Interviewer: The target is the Helicobacter chemotaxis protein CheW: MNEQLKEVFDKQQNKKPTGEGVGFDEETLQVISFDVGSEEFAVPILNVKEIVKPIDYTRVPGTPNYVMGVFSLRGSIFPLINLRLRFGLSAIKQDQDTRYLVVYHKDEVVGFVIDKLNEAVRINYSDIDPVPDTISESEELMQGIGKREDRLITILRVENLLKRVF

The starting binder is an antibody Fv: VH: QVQLVQSGAEVKKPGSSVKVSCKASGGTFSSYDISWVRQAPGQGLEWMGSISLIYDVINYAQKFQGRVTITADESTSTAYMELSSLRSEDTAVYYCARTVYFSFDHWGQGTLVTVSS VL: DIQMTQSPSSVSASVGDRVTITCRASQGISKFLNWYQQKPGKAPKLLIYAASKLQSGVPSRFSGSGSGTDFTLTISSLQPEDFATYYCQQSSSGNTFGQGTKVEIK

The two are predicted to dock like this:
């Protein structure tokens, strides 16, 4: 577990107040929370391979505008996706909060540029609702909307998020 | 388009049970959250419980815990609500509704259940 | 349970009037508040979710505001099709409806 990922777990444990009763942790979804633009998003923790500070990448011509290229991490090469552009937002200059979130599903691994890493969050399944059908193309990328205290966290559908990588 | 079609009106005796069905069409049923809400004649709306098919989770309102059972059959795209130990005050229109973004955005037509001796 | 209290219980109004309905929660519910319209013999219809977001297909004369414990539904210019009963509903902890507000022709 790398240092950035360990810090995320350490933050969660210090802030975990809910889930009363024996065995109630099995009734929660654990996610890694992060910001893209003004919105808070998350992916299931089991789909997170690692989180790294920005490193150099190689551009790949002929790909969609949200594909930045490929990057190398410990001898493995992964696609790098600009999540702002993937969501239809304007790109921004990377800064000290920028992270690469490395996500996997089955044999597919992709790095995502995120604006800011937050923390690991446990969300009761009863506090997760489906996304409205009226935003149909967004629905394919979104698993649901979770509520935790006053926060609304968009939980991403990892399999579909990785499927659209060319 | 999501549509929810419920079973027909029922007349029941006190102490018996009723099972109301809610057949969904449109969208993917296994991605639905379905809630049950009732309305007694001339009264307001009362939530009874919900089922999340994505997470396989059922939540009941405290008032109905122990008397209500919510189930679903994915092969027929149908949710069910069964209310046992019926009393006269259980006379109401029973609605199913899809739960999205913590709101009820599509509703069935309602099922009148009359409990009388 | 979180109790929801609507005010007024009924309002008598004319076409073109501005109508305001309030809803109070017994404890803080953030913005987890929805508004529904119900006509006699029909299922409720969602108007407003998350306190202020307009549901698709709902006319812009409907608006919602508030957070915490005090919430308001406003109809800026009442139309003939708006005579109905209106319910607020919290989704912060379980789901609880207000008792309803009937909007009638004056």
């Amino acid at each position: 577990m790398n240092e950035q990922l360990k810090e995320v777990f350490d933050k969660q444990q210090n802030k975990k107040p809910t889930g009363e009763g024996v065995g109630f942790d099995e009734e929660t979804l654990q996610v890694i929370s992060f910001d893209v633009g003004s919105e808070e998003f998350a992916v299931p923790i089991l789909n997170v391979k690692e989180i790294v500070k920005p490193i150099d990448y190689t551009r790949v011509p002929g790909t969609p505008n949200y594909v930045m290229g490929v990057f190398s991490l410990r001898g493995s090469i992964f696609p790098l996706i600009n999540l702002r552009l993937r969501f239809g937002l304007s790109a921004i200059k990377q800064d000290q909060d920028t992270r690469y979130l490395v996500v996997y599903h089955k044999d597919e691994v992709v790095g995502f540029v995120i604006d800011k890493l937050n923390e690991a969050v446990r969300i009761n399944y009863s506090d997760i609702d489906p996304v409205p059908d009226t935003i149909s193309e967004s629905e394919e990328l979104m698993q649901g909307i979770g509520k935790r205290e006053d926060r609304l966290i968009t939980i991403l559908r990892v399999e579909n998020l990785l499927k659209r990588v060319f | 388009q999501v549509q929810l079609v419920q079973s027909g009106a029922e007349v029941k005796k006190p102490g018996s049970s009723v099972k109301v069905s809610c057949k969904a069409s449109g969208g993917t049923f296994s991605s639905y959250d379905i809630s049950w809400v009732r309305q007694a004649p001339g009264q307001g709306l009362e939530w009874m419980g919900s089922i999340s098919l994505i997470y396989d989770v059922i939540n009941y309102a405290q008032k109905f815990q122990g008397r209500v059972t919510i189930t679903a059959d994915e092969s027929t795209s149908t949710a069910y609500m069964e209310l046992s130990s019926l009393r006269s005050e259980d006379t109401a229109v029973y609605y199913c509704a899809r739960t999205v973004y913590f709101s009820f955005d599509h509703w069935g037509q309602g099922t009148l259940v009359t409990v009388s001796s | 349970d979180i109790q929801m209290t609507q005010s007024p219980s009924s309002v008598s109004a004319s076409v073109g009037d501005r109508v305001t309905i309030t809803c109070r929660a017994s404890q803080g519910i953030s913005k987890f508040l929805n508004w529904y319209q119900q006509k006699p013999g029909k299922a409720p219809k969602l108007l407003i979710y998350a306190a202020s977001k307009l549901q698709s297909g709902v006319p812009s004369r409907f608006s919602g505001s508030g957070s915490g414990t005090d919430f308001t539904l406003t109809i800026s210019s009442l139309q003939p099709e708006d005579f109905a009963t209106y319910y607020c509903q919290q989704s912060s902890s379980g789901n609880t409806f207000g008792q309803g507000t009937k909007v009638e022709i004056k």

Where do they meet?

Designer: Mainly along an acidic CheW loop, Tyr125 to Asp133, and strand residues including Gln143, Ile145, Lys147 and Leu152. The structures and outcomes here are all computed, not measured. Binder residues carry VH or VL, the rest are CheW's, and numbering is sequential along each chain.

Interviewer: So if I introduce VH Ile54Tyr and VH Tyr55Arg, does binding go down?

Designer: Yes, it is predicted to drop. VH Ile54 only grazes Gln143, while VH Tyr55 hydrogen-bonds to it and rests against Tyr125 and Ile128. The variant has no reliable pose, so blaming the lost ring is only an inference. The starting design remains the parent, the best so far.

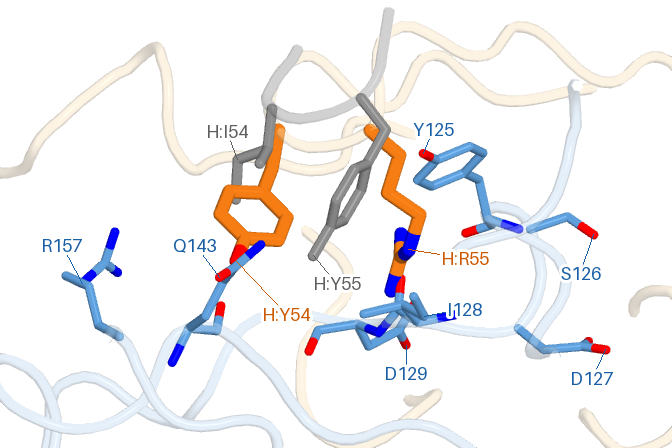
VH Ile54Tyr and VH Tyr55Arg are overlaid on the parent's pose near Tyr125, Ile128 and Gln143, with old side chains gray, new ones orange and target residues blue. Throughout, dashed lines are the polar contacts of just the one model drawn; the text goes by what most predictions agree on, which may be fewer bonds.

Interviewer: Explain what VH Asp33Asn with VH Ile54Tyr does to binding.

Designer: It enhances predicted binding, and this becomes the parent. VH Asp33 puts a negative charge beside Asp129. The neutral asparagine hydrogen-bonds to Asp129 and the Ile128 backbone, still touching Pro130. VH Tyr54 lies against Gln143 and hydrogen-bonds to Glu159. VH Tyr55 also gains packing with Leu29 and Gln143, and VH Thr99 with Asp129. Both relieved repulsion and the tyrosine's longer reach may contribute.

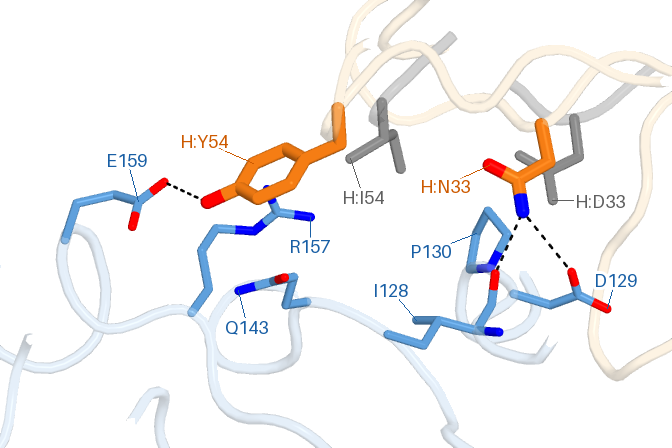
VH Asp33Asn and VH Ile54Tyr are shown with Ile128, Asp129, Gln143 and Glu159.

Interviewer: After VH Tyr55Thr and VL Phe32Leu, is binding going down?

Designer: Yes, sharply in the prediction, and no dependable pose emerges. In the parent, VH Tyr55 spans Leu29, Tyr125, Ile128 and Gln143, while VL Phe32 covers Lys147 and Leu152. Smaller side chains may cover these patches less well.

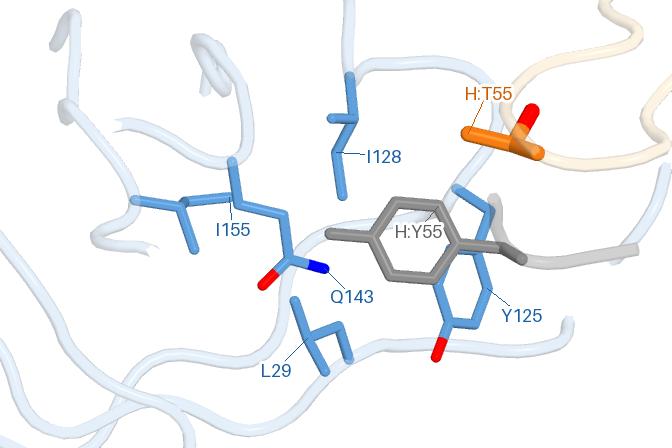
VH Tyr55Thr is shown with Leu29, Tyr125, Ile128 and Gln143.

Interviewer: If a variant with VH Phe102Tyr and VL Ser92Ala were made, would it lose grip?

Designer: Yes, its modelled grip loosens greatly, leaving its placement uncertain. VH Phe102 nestles between the acidic loop and Ile145, Gly146, Lys147 and Leu152, where an added hydroxyl may be hard to accommodate. VL Ser92 bonds to Lys147 through the backbone, which alanine could preserve, but either mutation could be responsible.

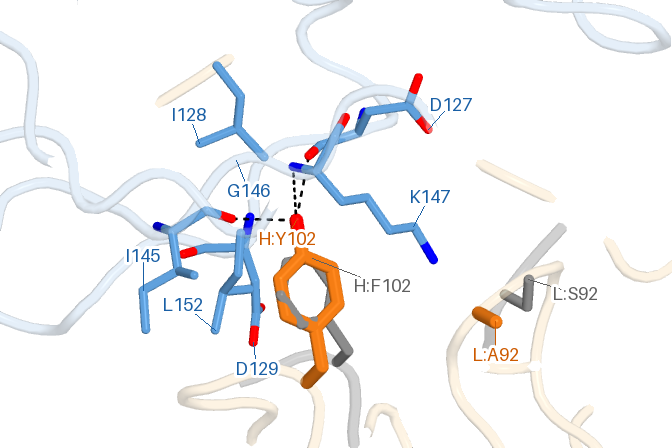
VH Phe102Tyr and VL Ser92Ala appear with Asp129, Ile145 and Lys147.

Interviewer: Could VH Arg98Tyr with VH Tyr101Ala boost binding?

Designer: No, predicted binding falls a long way, with no convincing pose. Tyrosine cannot reproduce the salt bridge from VH Arg98 to Asp133. VH Tyr101 makes a backbone-to-backbone hydrogen bond with Pro130 and leans on Pro132 and Ile145. This round removes charge and ring together, so their costs are inseparable.

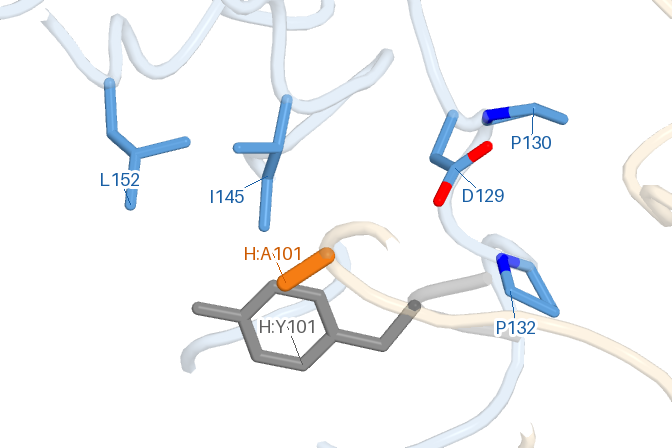
VH Tyr101Ala is shown with Pro130, Pro132 and Ile145.

Interviewer: Which direction does affinity move with VH Asn33Met and VH Arg98Tyr?

Designer: Steeply downward, as computed, and the pose is unresolved. Methionine lacks the amide that VH Asn33 offers to Ile128 and Asp129, and the charge facing Asp133 is gone again. The loop plausibly needs those polar partners.

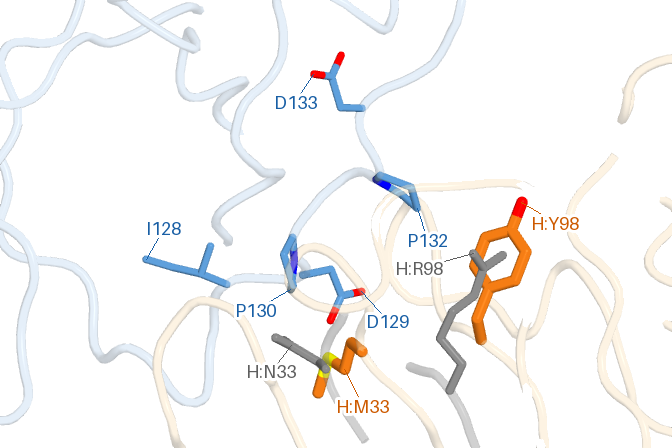
VH Asn33Met and VH Arg98Tyr appear with Ile128, Asp129 and Asp133.

Interviewer: If I introduce VH Asn33Leu and VL Ser92Ala, does binding drop?

Designer: Yes, it is predicted to drop heavily, without a trustworthy pose. Leucine is about asparagine's size, but its side chain cannot hydrogen-bond to Ile128 or Asp129. That suggests polarity matters here, although the VL mutation beside Lys147 may also hurt.

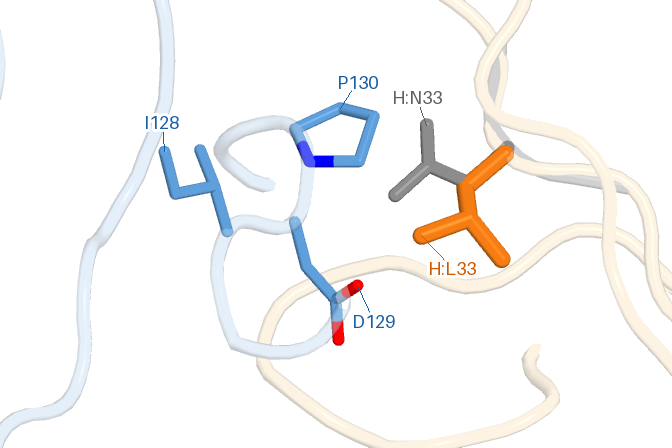
VH Asn33Leu is overlaid on the parent's pose beside Ile128, Asp129 and Pro130.

Interviewer: What do VH Val57Ile and VH Tyr101Gln do to binding?

Designer: They severely impair modelled binding. VH Val57 touches Tyr125, where isoleucine adds bulk, and glutamine puts a flexible polar group in place of the ring against Pro132 and Ile145. With no reliable pose, the contacts cannot say which matters.

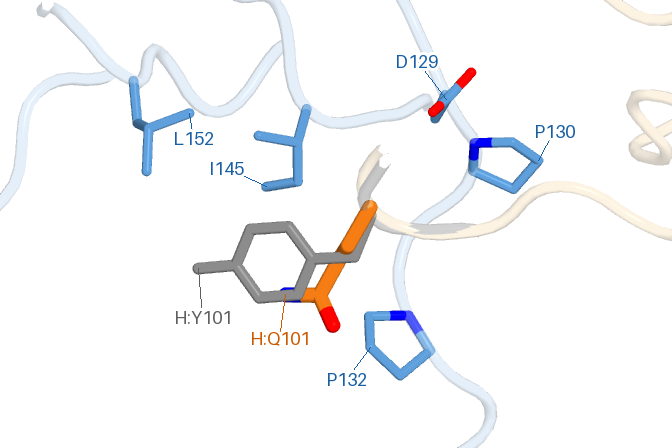
VH Tyr101Gln is overlaid on the parent's pose near Pro130, Pro132 and Ile145.

Interviewer: After VH Phe102Arg and VL Ser30Phe, does binding weaken?

Designer: Yes, it is expected to weaken greatly, and the binder's position becomes uncertain. Arginine brings a charge into the largely nonpolar niche of VH Phe102, next to the positive Lys147. Phenylalanine also removes the hydroxyl of VL Ser30, which hydrogen-bonds to Asp150 in the parent. Either could be costly.

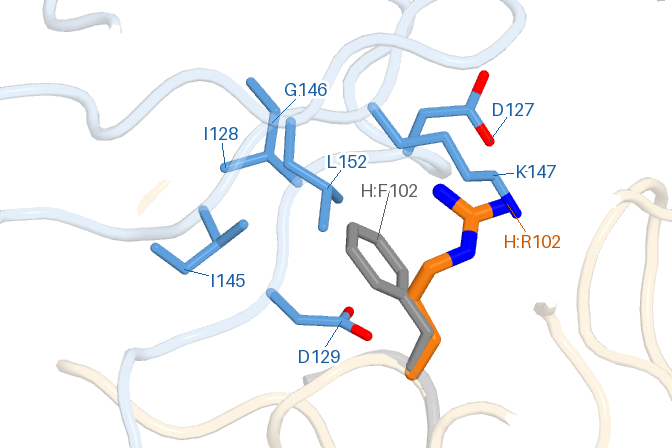
VH Phe102Arg is overlaid on the parent's pose among Asp129, Ile145, Lys147 and Leu152.

Interviewer: Would a variant with VH Arg98Tyr and VH Tyr101Met lose grip?

Designer: Yes, its predicted grip is far looser, with no settled pose. Methionine could offer Pro132 and Ile145 a hydrophobic surface, yet the pair still fares badly. The lost Asp133 salt bridge is a recurring suspect, though VH Arg98Tyr has had a companion each time.

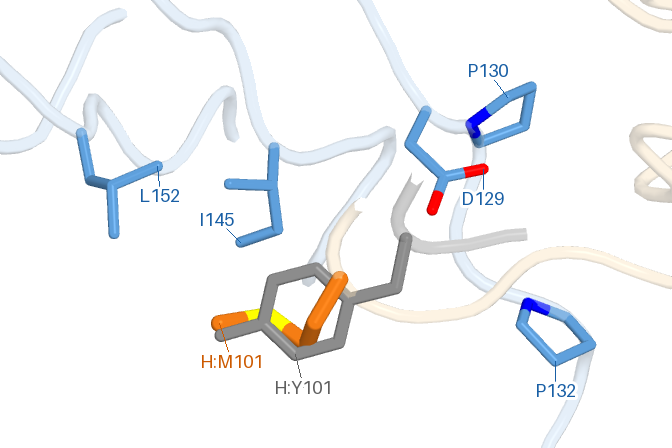
VH Tyr101Met appears with Pro130, Pro132 and Ile145.

Interviewer: Could VH Tyr55Ile and VH Arg98His strengthen binding?

Designer: No, computed binding is much weaker and the pose unreliable. Isoleucine lacks both the broad ring beside Tyr125 and Ile128 and a hydroxyl for Gln143. Histidine, shorter than arginine and mostly neutral, is probably a poor partner for Asp133.

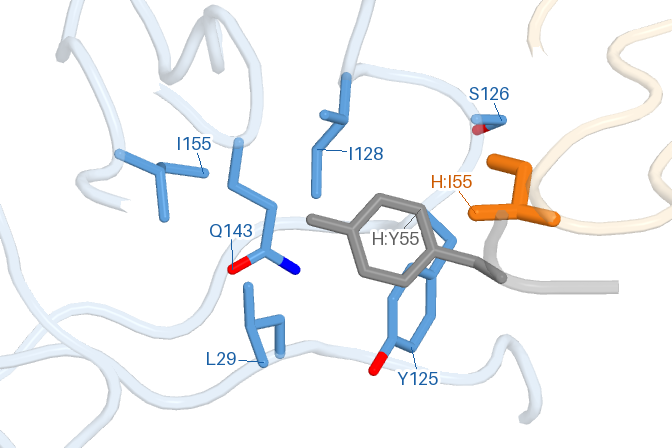
VH Tyr55Ile is shown with Leu29, Tyr125, Ile128 and Gln143.

Interviewer: Which way does affinity move with VH Tyr54Pro and VH Tyr101Asp?

Designer: Downward in the prediction, though a pose survives. VH Pro54 gives up the Gln143 and Glu159 contacts, and neighbouring VH Tyr55 loses its packing with Leu29 and Gln143. VH Asp101 loses Ile145 but keeps Pro132 and the Pro130 backbone bond, so that bond apparently needs no ring. VL Ser30 gains packing against Asp150, but the parent stays.

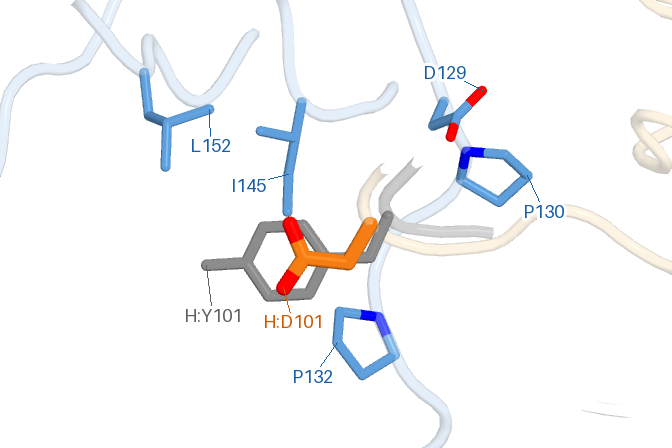
VH Tyr101Asp appears with Asp129, Pro130, Pro132 and Ile145.

Interviewer: So if I introduce VH Ser31Asp and VH Ile58Met, does binding go down?

Designer: No, it is predicted to rise greatly, and both mutations enter the parent. VH Ser31 only brushes Pro130 and Arg157, whereas aspartate forms a salt bridge with Arg157. VH Thr99 also shifts from packing against Asp129 to hydrogen-bonding with it. VH position 58 has no lasting target contact before or after, so the new charge pair is the likelier cause, though it is not tested alone.

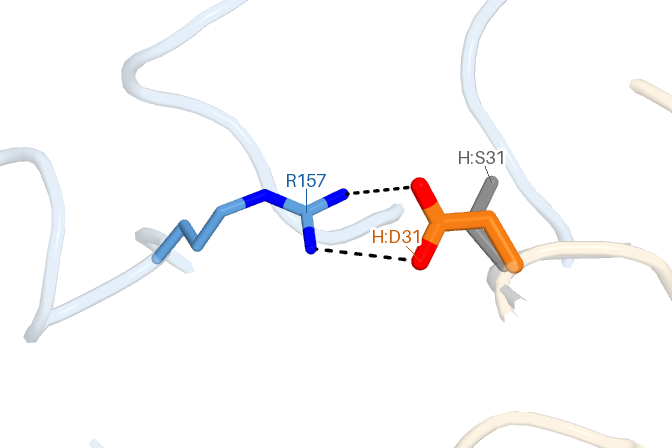
VH Ser31Asp is shown with Arg157.

Interviewer: Explain what VH Tyr55Leu and VL Ser93Tyr do.

Designer: They strongly impair predicted binding, leaving no credible pose. VL Ser93 only skims Gly19 and Glu20, and tyrosine adds considerable bulk there. Leucine keeps VH position 55 hydrophobic but cannot supply tyrosine's flat face or a side-chain bond to Gln143, a possible shortcoming it shares with isoleucine.

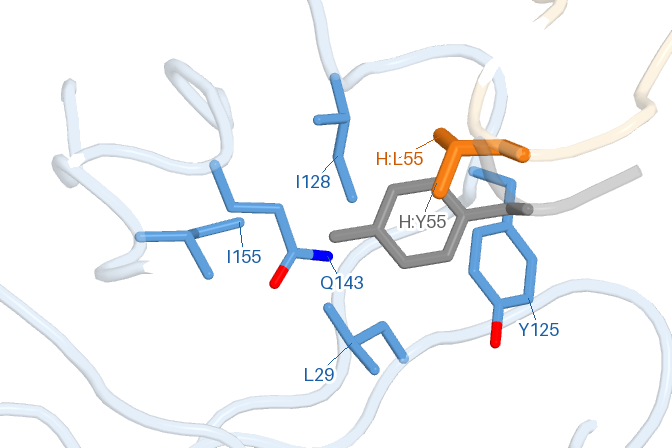
VH Tyr55Leu appears with Leu29, Tyr125, Ile128 and Gln143.

Interviewer: After VH Tyr101Leu and VL Ser91Ala, is binding lower?

Designer: Yes, far lower as modelled, with the pose in doubt. Leucine changes the shape presented to Pro132 and Ile145. However, the hydrogen bonds from VH Tyr101 to Pro130 and VL Ser91 to Lys147 use the backbone and could in principle survive, so the contacts do not readily explain this loss.

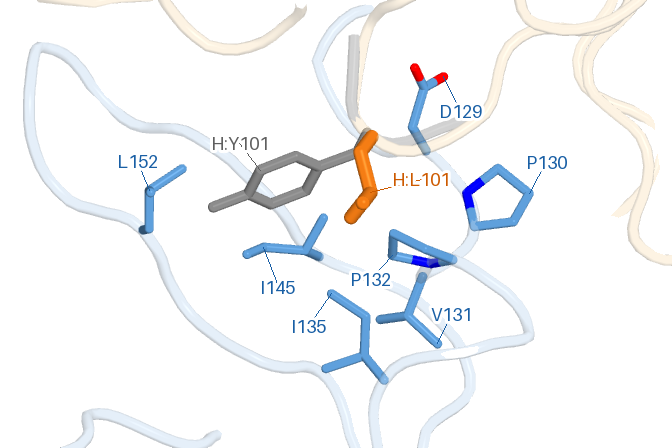
VH Tyr101Leu is overlaid on the parent's pose near Pro130, Pro132 and Ile145.

Interviewer: If VH Thr99Arg and VH Tyr101Ser were combined, would the binder lose grip?

Designer: No, its predicted grip tightens, making this the parent. VH Arg99 replaces threonine's hydrogen bond to Asp129 with a salt bridge and packing. VH Ser101 keeps the Pro130 backbone bond while giving up Pro132 and Ile145. Nearby, VH Val100 gains Val131 and VH Phe102 loses Ile128. The ring at VH position 101 is dispensable in this setting, perhaps because the new charge pair compensates.

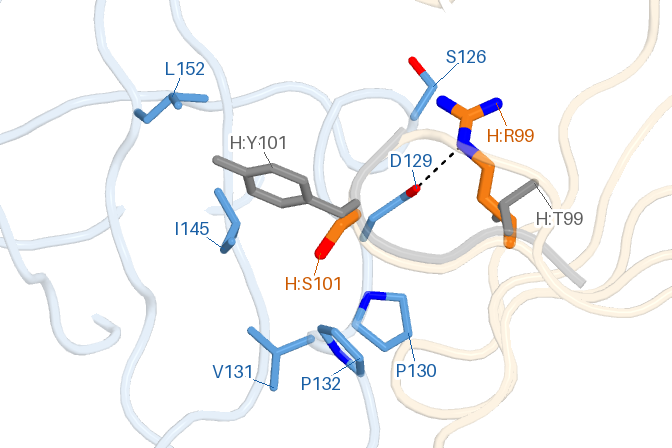
VH Thr99Arg and VH Tyr101Ser are shown with Asp129, Pro130, Pro132 and Ile145.

Interviewer: Could VH Gly27Gln with VL Phe32Ile boost binding?

Designer: No, it is expected to reduce binding greatly. VH Gln27 reaches Asp133, where glycine has no stable contact, and VL Ile32 still meets Lys147 and Leu152. Packing also appears between VH Val57 and Ser126, VH Phe102 and Leu152, and VL Ser30 and Asp150. But VH Asp31 loses its Arg157 salt bridge, VH Tyr54 its Glu159 hydrogen bond, and VH Tyr55 its Leu29 contact. Those losses seem to outweigh the added packing.

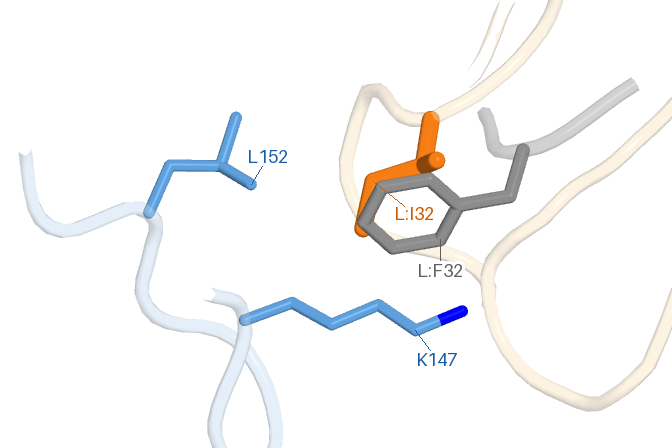
VL Phe32Ile appears with Lys147 and Leu152.

Interviewer: Which design comes out best overall?

Designer: The one carrying VH Ser31Asp, Asp33Asn, Ile54Tyr, Ile58Met, Thr99Arg and Tyr101Ser, with VL unchanged. It is predicted to bind far better than the start, with a confidently modelled interface: VH: QVQLVQSGAEVKKPGSSVKVSCKASGGTFSDYNISWVRQAPGQGLEWMGSISLYYDVMNYAQKFQGRVTITADESTSTAYMELSSLRSEDTAVYYCARRVSFSFDHWGQGTLVTVSS VL: DIQMTQSPSSVSASVGDRVTITCRASQGISKFLNWYQQKPGKAPKLLIYAASKLQSGVPSRFSGSGSGTDFTLTISSLQPEDFATYYCQQSSSGNTFGQGTKVEIK

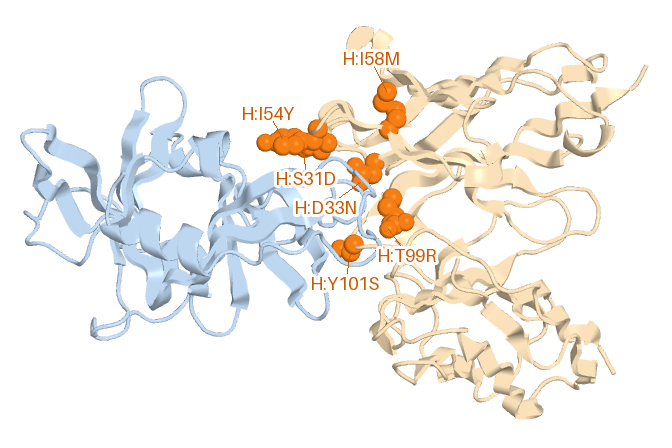
The final complex shows CheW in pale blue and the binder in pale orange, with side chains that differ from the start as orange spheres.

Interviewer: What does this target want from a binder?

Designer: The predictions favor charges matched locally. Along the acidic loop, that means neutral, hydrogen-bonding VH Asn33 and positive VH Arg99 at Asp129, with VH Arg98 at Asp133. Opposite Arg157, it means negative VH Asp31.

They also favor aromatic rings: VH Tyr54 at Gln143 and Glu159, VH Tyr55 across Leu29, Tyr125, Ile128 and Gln143, VH Phe102 between loop and strand, and VL Phe32 over Lys147 and Leu152. VH Val57 and VH Val100 add compact nonpolar contacts. VH position 101 holds Pro130 through its backbone, and serine suffices there alongside VH Arg99. VL Ser91 and VL Ser92 make backbone bonds to Lys147.

The predictions disfavor acidic or hydrophobic side chains at VH position 33, removing the charge of VH Arg98, and replacing those rings, even conservatively. Because the mutations come in pairs, each preference for a single position remains an inference.